Q: The target is a bacterial DUF4865 domain-containing protein: MHAQIITYQLNDISQAEYLKQMVEPDAPILANVKGLISKVWLADKEKNAYGGFYLWESKTAMDEFMHSDLVKAVVSRPFVKNVSSADYEVNEKASLITRGLK

The starting binder is a nanobody: EVQLVESGGGVVQPGGSLRLSCAASGFTFSISAMYWYRQAAGIERELIASIYEDGRAEYVDSVKGRFTISRDNSENTMYLQMNSLRAEDTGLYYCTAKEILVSGNRLTVNDNYWGQGTLVTVSS

Predicted complex (target, then binder):
Amino acid sequence: MHAQIITYQLNDISQAEYLKQMVEPDAPILANVKGLISKVWLADKEKNAYGGFYLWESKTAMDEFMHSDLVKAVVSRPFVKNVSSADYEVNEKASLITRGLK
Amino acid sequence: EVQLVESGGGVVQPGGSLRLSCAASGFTFSISAMYWYRQAAGIERELIASIYEDGRAEYVDSVKGRFTISRDNSENTMYLQMNSLRAEDTGLYYCTAKEILVSGNRLTVNDNYWGQGTLVTVSS
Repeated sequence: MHAQIITYQLNDISQAEYLKQMVEPDAPILANVKGLISKVWLADKEKNAYGGFYLWESKTAMDEFMHSDLVKAVVSRPFVKNVSSADYEVNEKASLITRGLK
Repeated sequence: EVQLVESGGGVVQPGGSLRLSCAASGFTFSISAMYWYRQAAGIERELIASIYEDGRAEYVDSVKGRFTISRDNSENTMYLQMNSLRAEDTGLYYCTAKEILVSGNRLTVNDNYWGQGTLVTVSS
């Protein structure tokens, strides 16, 4: 298992348009990404910080996603700025105890 | 050092044409998405056209059919051909870029590259 945090900022778009143009159409597409176990969508309007916490079956699945046309299309959106990604191995035993895995 | 330099702005009568250029250096132009924005006095800056690394273009409705975005990767230059200009097209026109790098298993997006702008005035 592999974990990932992707963050970005929004420029020149309202919250309503961000939801309509990105979150709503992209969520069903992401639900079908190979090897994605789950994504928690993150938002902090006051800090202009948005993104997701991703749980992957493997690092390979995450790497394939990061090279995909889907990710390229997302980061090419003009209102998406300052994209950052960090990834981690998962301590599966401890994460099961705290219900971070199901 | 990243530089984006707009040129080609000026004063033109309604119905006229202008061609703007954005000369780029200091990043890999051929893998970058490029954008034109404009800002009229007292109004927030607005996106007007996008061109992606493969040459695919997108436009906002207010300029569609009148403006054409293009790129010349051999000259590291993006263009905006503006036809049938109207008074509401008056403003400061900026170019901006996103350099999208995929190296090994890492994705890096270098953005926030902006030019200084070139002024377009449409008046009788």

How does it sit?

A: All structures and binding outcomes here are computed, not measured. Numbering is sequential along each chain, not by an antibody scheme. The binder's CDR3 lies across target helix residues from Asp63 to Ser76 and the loop that follows, through Val83. CDR1 and CDR2 meet target Lys72, Ser76 and Pro78. This design is the reference until a trial improves on it.

Q: What about swapping binder valine 102, which rests against target His67, to tyrosine?

A: It is predicted to bind about the same. Tyr102 adds packing and a backbone hydrogen bond at target Met66, perhaps offset by binder Arg45 losing its salt bridge to target Asp12. Valine stays.

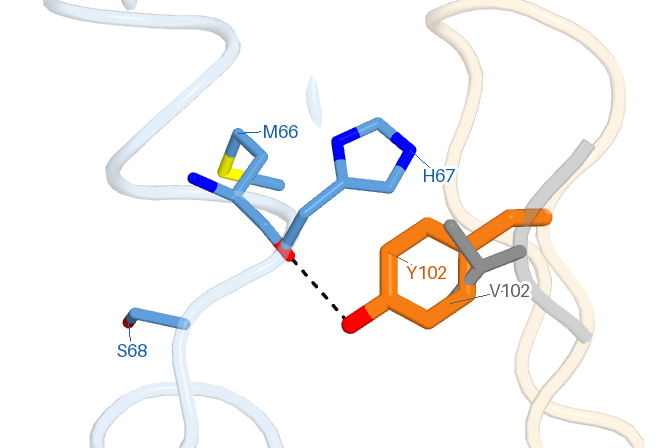
Valine 102 (gray) to tyrosine (orange), with target Met66, His67 and Ser68 (blue). Throughout, dashed lines are the polar contacts of just the one model drawn; a bond that most other predictions lack is treated as absent in the text.

Q: And leucine 107, against target Met66, to phenylalanine?

A: That is predicted to bind worse. No reliable pose emerges, but the rigid ring may fit poorly.

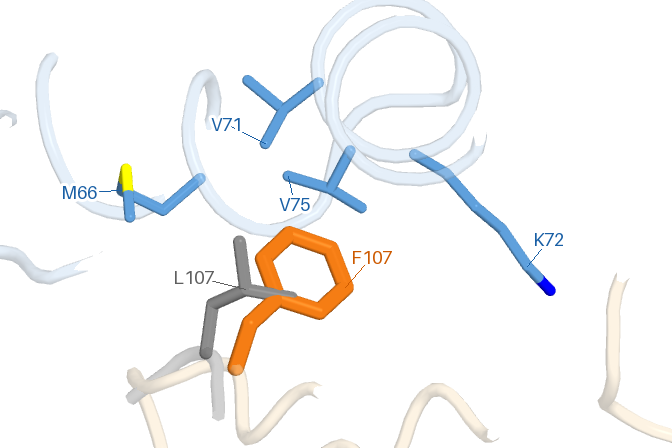
Leucine 107 to phenylalanine, with target Met66, Val71 and Val75.

Q: Leucine 107 to tyrosine, plus aspartate 111 to tyrosine? Asp111 touches target Lys81 and hydrogen-bonds to the Asn82 backbone.

A: The pair is predicted to bind far worse, with no dependable pose. Either ring could be responsible.

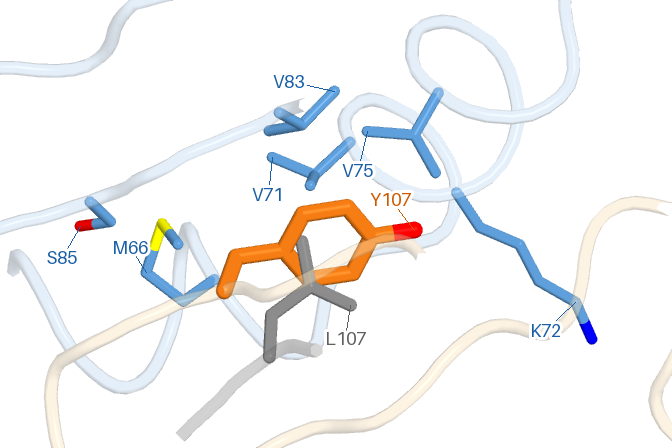
Leucine 107 to tyrosine, overlaid on the earlier pose, with target Met66, Val75 and Val83.

Q: Tyrosine 35 to leucine, with glycine 104 to asparagine? Tyr35 lies against target Pro78 and hydrogen-bonds to the Ser76 backbone; Gly104's backbone bonds to target His67.

A: This is predicted to bind far worse, and its placement is uncertain. Leucine cannot supply tyrosine's hydrogen bond, though both swaps may contribute.

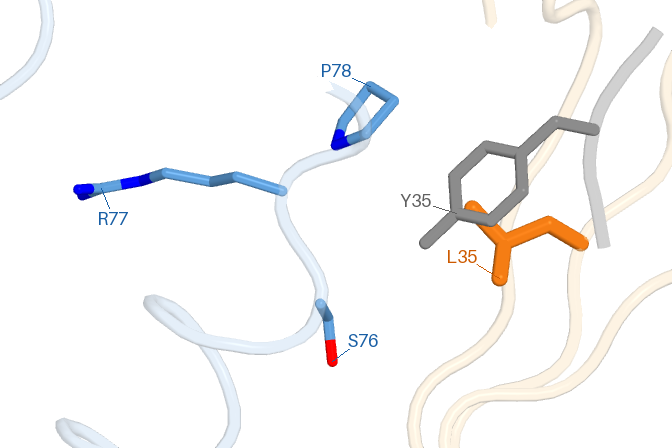
Tyrosine 35 to leucine, with target Ser76, Arg77 and Pro78.

Q: And tyrosine 35 to leucine alone?

A: It too is predicted to bind far worse, without a settled pose. That swap suffices, probably by removing both ring and hydroxyl.

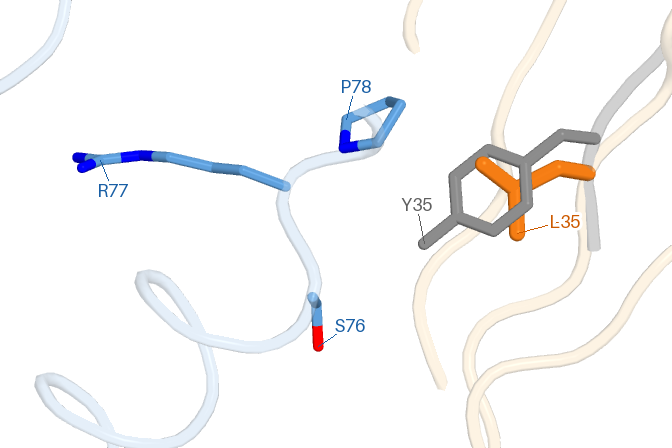
Tyrosine 35 to leucine, beside target Ser76 through Pro78.

Q: Tyrosine 35 to tryptophan?

A: Again the design is predicted to bind far worse and cannot be placed reliably. An aromatic ring alone seems insufficient.

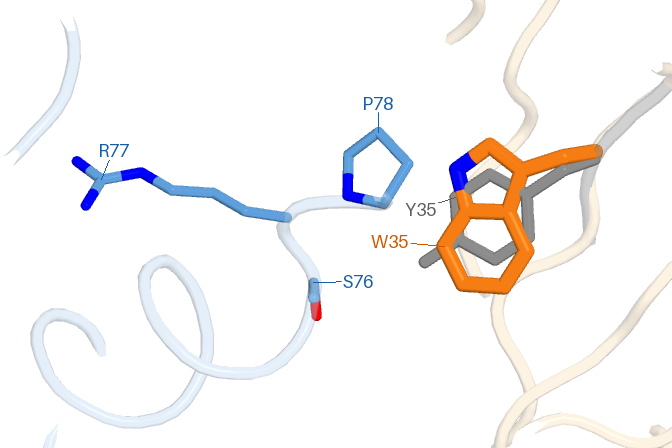
Tyrosine 35 to tryptophan, overlaid on the earlier pose, with target Ser76 through Pro78.

Q: What of tyrosine 52, which leans on target Ser76, to leucine?

A: Predicted binding hardly changes, so the reference stands. Leu52 only grazes Ser76, while binder Asn105 and Asn112 lose their hydrogen bonds to target Asp63 and Asn82, suggesting these add little.

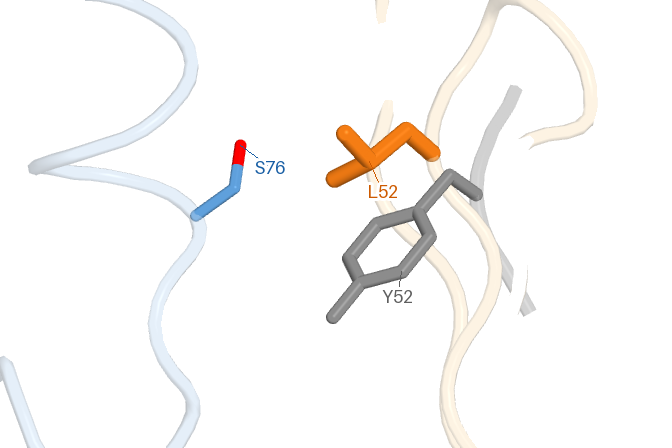
Tyrosine 52 to leucine, with target Ser76.

Q: Glycine 104 to lysine, with asparagine 112 to aspartate? Asn112 hydrogen-bonds to target Asn82.

A: The variant is predicted to bind about equally, and neither swap is kept. Asp112 forms a salt bridge with target Lys81, possibly just trading one polar contact for another. Lys104 retains the backbone bond to target His67.

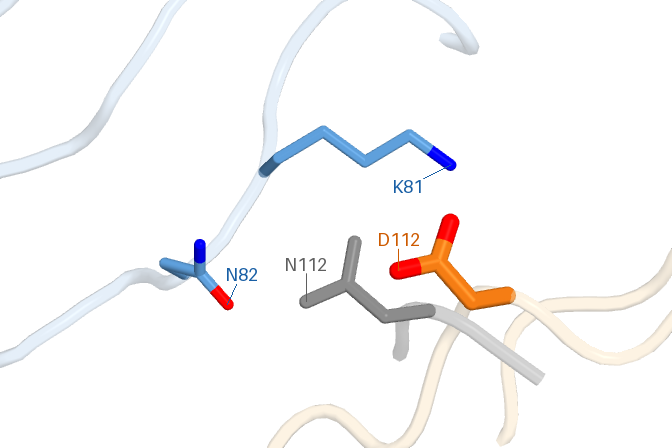
Asparagine 112 to aspartate, with target Lys81 and Asn82.

Q: Tyrosine 35 to phenylalanine and leucine 107 to asparagine, at the contacts with target Pro78 and Met66?

A: Together they are predicted to bind far worse, with no trustworthy pose. Losing the hydroxyl, the hydrophobic packing or both could explain it.

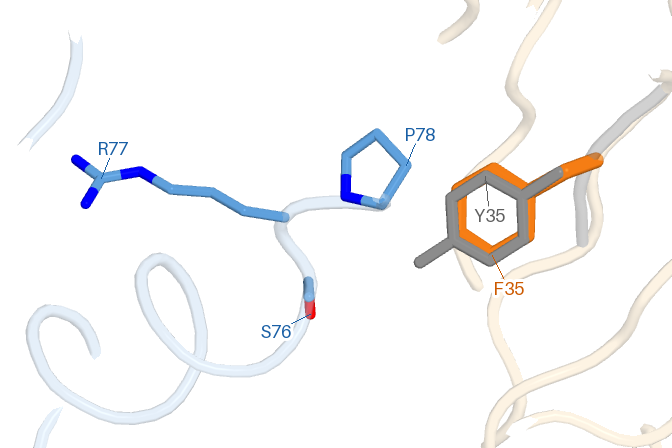
Tyrosine 35 to phenylalanine, overlaid on the earlier pose, with target Ser76 through Pro78.

Q: Isoleucine 31, which has no steady target contact, to glutamate, plus glycine 104 to glutamine?

A: This is predicted to bind better, and both swaps enter the reference. Glu31 forms a salt bridge with target Lys72, Gln104 keeps the backbone bond to target His67, and binder Asn105 loses its bond to target Asp63. The charge pair is a plausible cause, though neither swap is isolated.

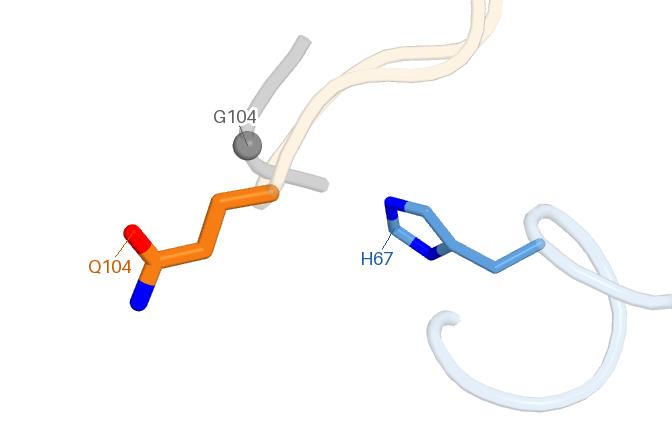
Glycine 104 to glutamine, with target His67.

Q: Valine 102, on target His67, to lysine?

A: Lysine is predicted to bind worse. It still touches His67 and adds a hydrogen bond to its backbone, while binder Tyr37 reaches target Asp12, so the contacts do not explain the decline.

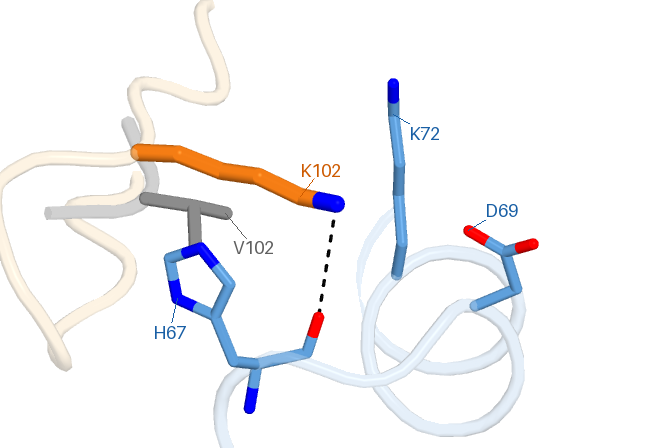
Valine 102 to lysine, with target His67, Asp69 and Lys72.

Q: Aspartate 111, at target Lys81 and Asn82, to tyrosine by itself?

A: It is predicted to bind far worse, leaving no clear pose. The target loop probably needs a small hydrogen-bond acceptor here.

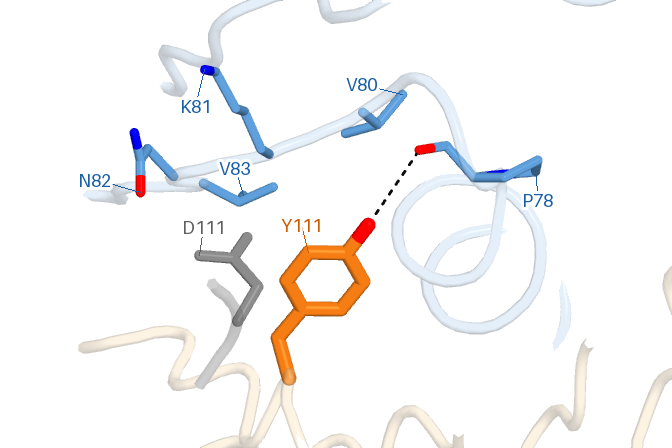
Aspartate 111 to tyrosine, with target Val80 through Val83.

Q: Asparagine 105, now just brushing target His67, to glycine?

A: Glycine is predicted to bind better and is carried forward. It lightly touches target Met62, Asp63, Met66 and His67. Binder Val102 gains packing against Met66, and Leu107 a backbone hydrogen bond to target Ser85, although binder Glu53 loses its salt bridge to target Lys72. Removing the side chain may let CDR3 settle closer.

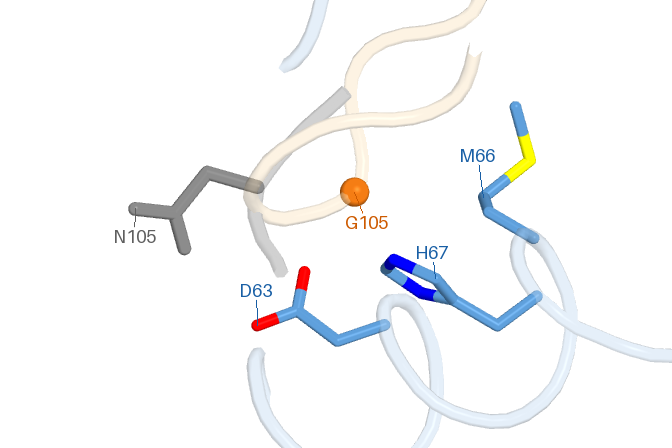
Asparagine 105 to glycine, the old binder overlaid on the new pose, with target Asp63, Met66 and His67.

Q: Glutamate 53, still lying against target Lys72, to methionine?

A: The result is predicted to bind better and becomes the reference. Met53 keeps that contact, and binder Gly105 gains a backbone bond to target His67. With Glu31 pairing the lysine's charge, methionine may better suit its hydrocarbon stem.

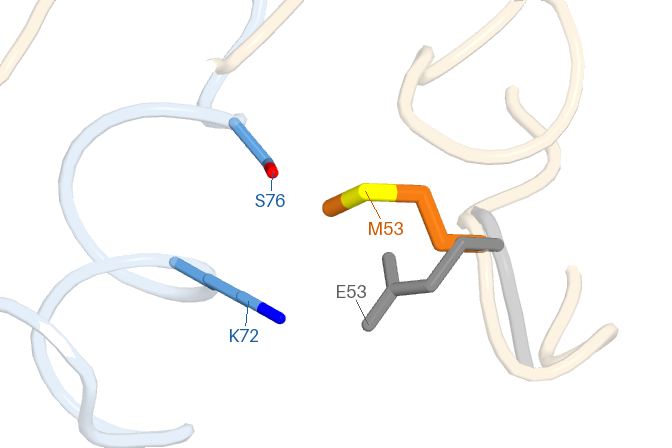
Glutamate 53 to methionine, with target Lys72 and Ser76.

Q: Tyrosine 52 to serine and glycine 105 back to asparagine, where they meet target Ser76 and His67?

A: That combination is predicted to bind far worse. Ser52 has no steady contact, Asn105 rests on target Asp63 instead of bonding to His67, and binder Val102 leaves target Met66. Undoing the glycine probably contributes, and serine may be too small.

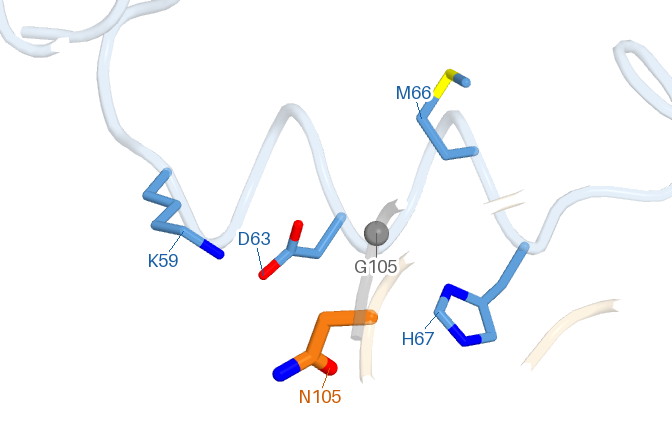
Glycine 105 to asparagine, with target Asp63, Met66 and His67.

Q: Lysine 98 to aspartate, with asparagine 112 to aspartate? Lys98 hydrogen-bonds to the backbones of target Val75, Arg77 and Val80; Asn112 now only skims target Lys81 and Asn82.

A: This variant is predicted to bind far worse and lacks a reliable pose. Asp112 is neutral in an earlier trial, so suspicion falls on position 98: aspartate cannot donate hydrogen bonds to backbone carbonyls.

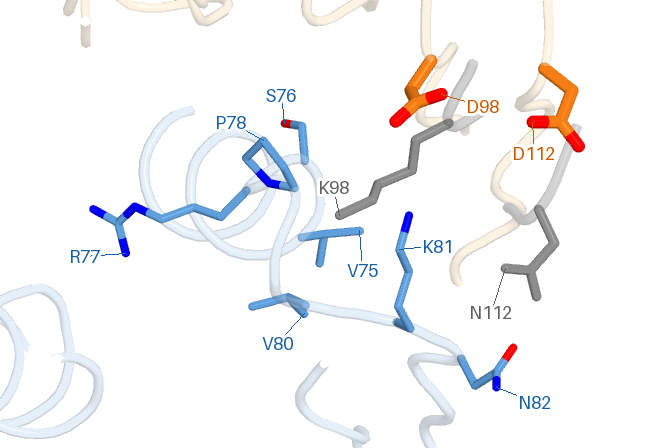
Lysine 98 and asparagine 112 to aspartate, with target Val75, Arg77, Val80 and Lys81.

Q: Glycine 105, bonded to target His67, to alanine, plus asparagine 112 to leucine?

A: They are predicted to bind far worse, with placement unresolved. A methyl might crowd CDR3, or leucine might suit its polar surroundings poorly.

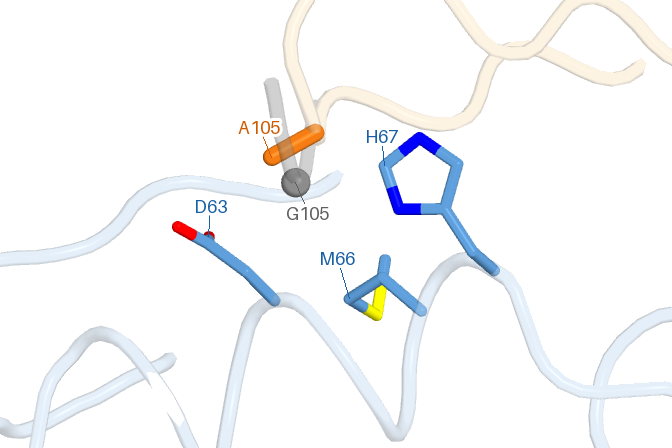
Glycine 105 to alanine, with target Asp63, Met66 and His67.

Q: Glycine 105 to tyrosine and aspartate 111 to tyrosine, at the bonds to target His67 and Asn82?

A: The design is predicted to bind far worse, with no convincing pose. Tyr111 does similar harm alone, so Tyr105's share is unknown.

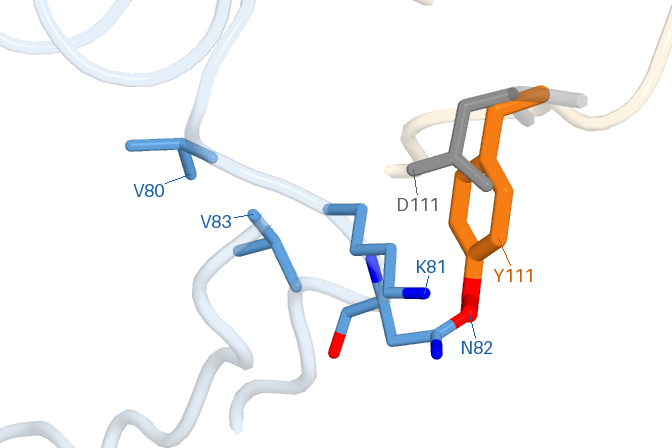
Aspartate 111 to tyrosine, beside target Val80 through Val83.

Q: Serine 50, which grazes target Pro78, to methionine, with the backbone-bonding lysine 98 to tyrosine?

A: This pair is predicted to bind far worse, and its pose is uncertain. Losing lysine's amino group is a likely cause, though Met50 could also crowd Pro78.

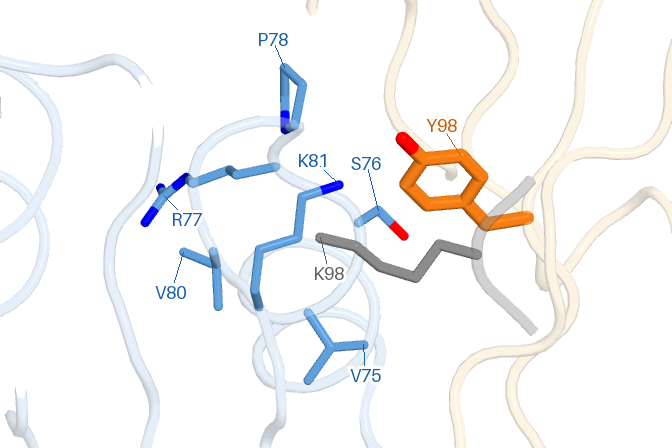
Lysine 98 to tyrosine, with target Val75, Arg77 and Val80.

Q: Which design ranks highest overall?

A: The one carrying Glu31, Met53, Gln104 and Gly105: EVQLVESGGGVVQPGGSLRLSCAASGFTFSESAMYWYRQAAGIERELIASIYMDGRAEYVDSVKGRFTISRDNSENTMYLQMNSLRAEDTGLYYCTAKEILVSQGRLTVNDNYWGQGTLVTVSS

It is predicted to bind far better than the start, with moderate confidence in its modelled interface.

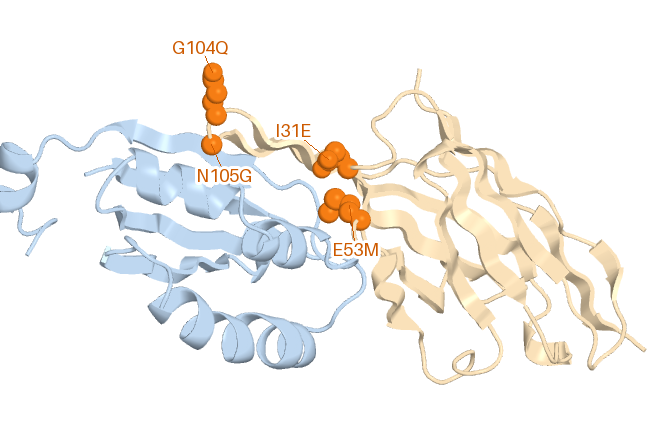
The final complex, target pale blue and binder pale orange, with side chains that differ from the start as orange spheres.

Q: What does this target want from a binder?

A: The predictions favor side chains that hydrogen-bond to the target backbone from Val75 to Asn82: Tyr35 with its ring and hydroxyl, Lys98 as a donor and Asp111 as a compact acceptor. Beside them, aliphatic Ile100, Val102, Leu107 and Val109 cover target Met66, His67, Val75 and Val83. They also favor glycine at binder 105 and, around target Lys72, methionine at 53 and probably an acid at 31. Position 104 appears tolerant, since its contact uses the backbone.

They argue against replacing Tyr35 or Lys98, and against aromatic rings at 107 or 111 and lysine at 102. Extra contacts alone do not guarantee better predicted binding.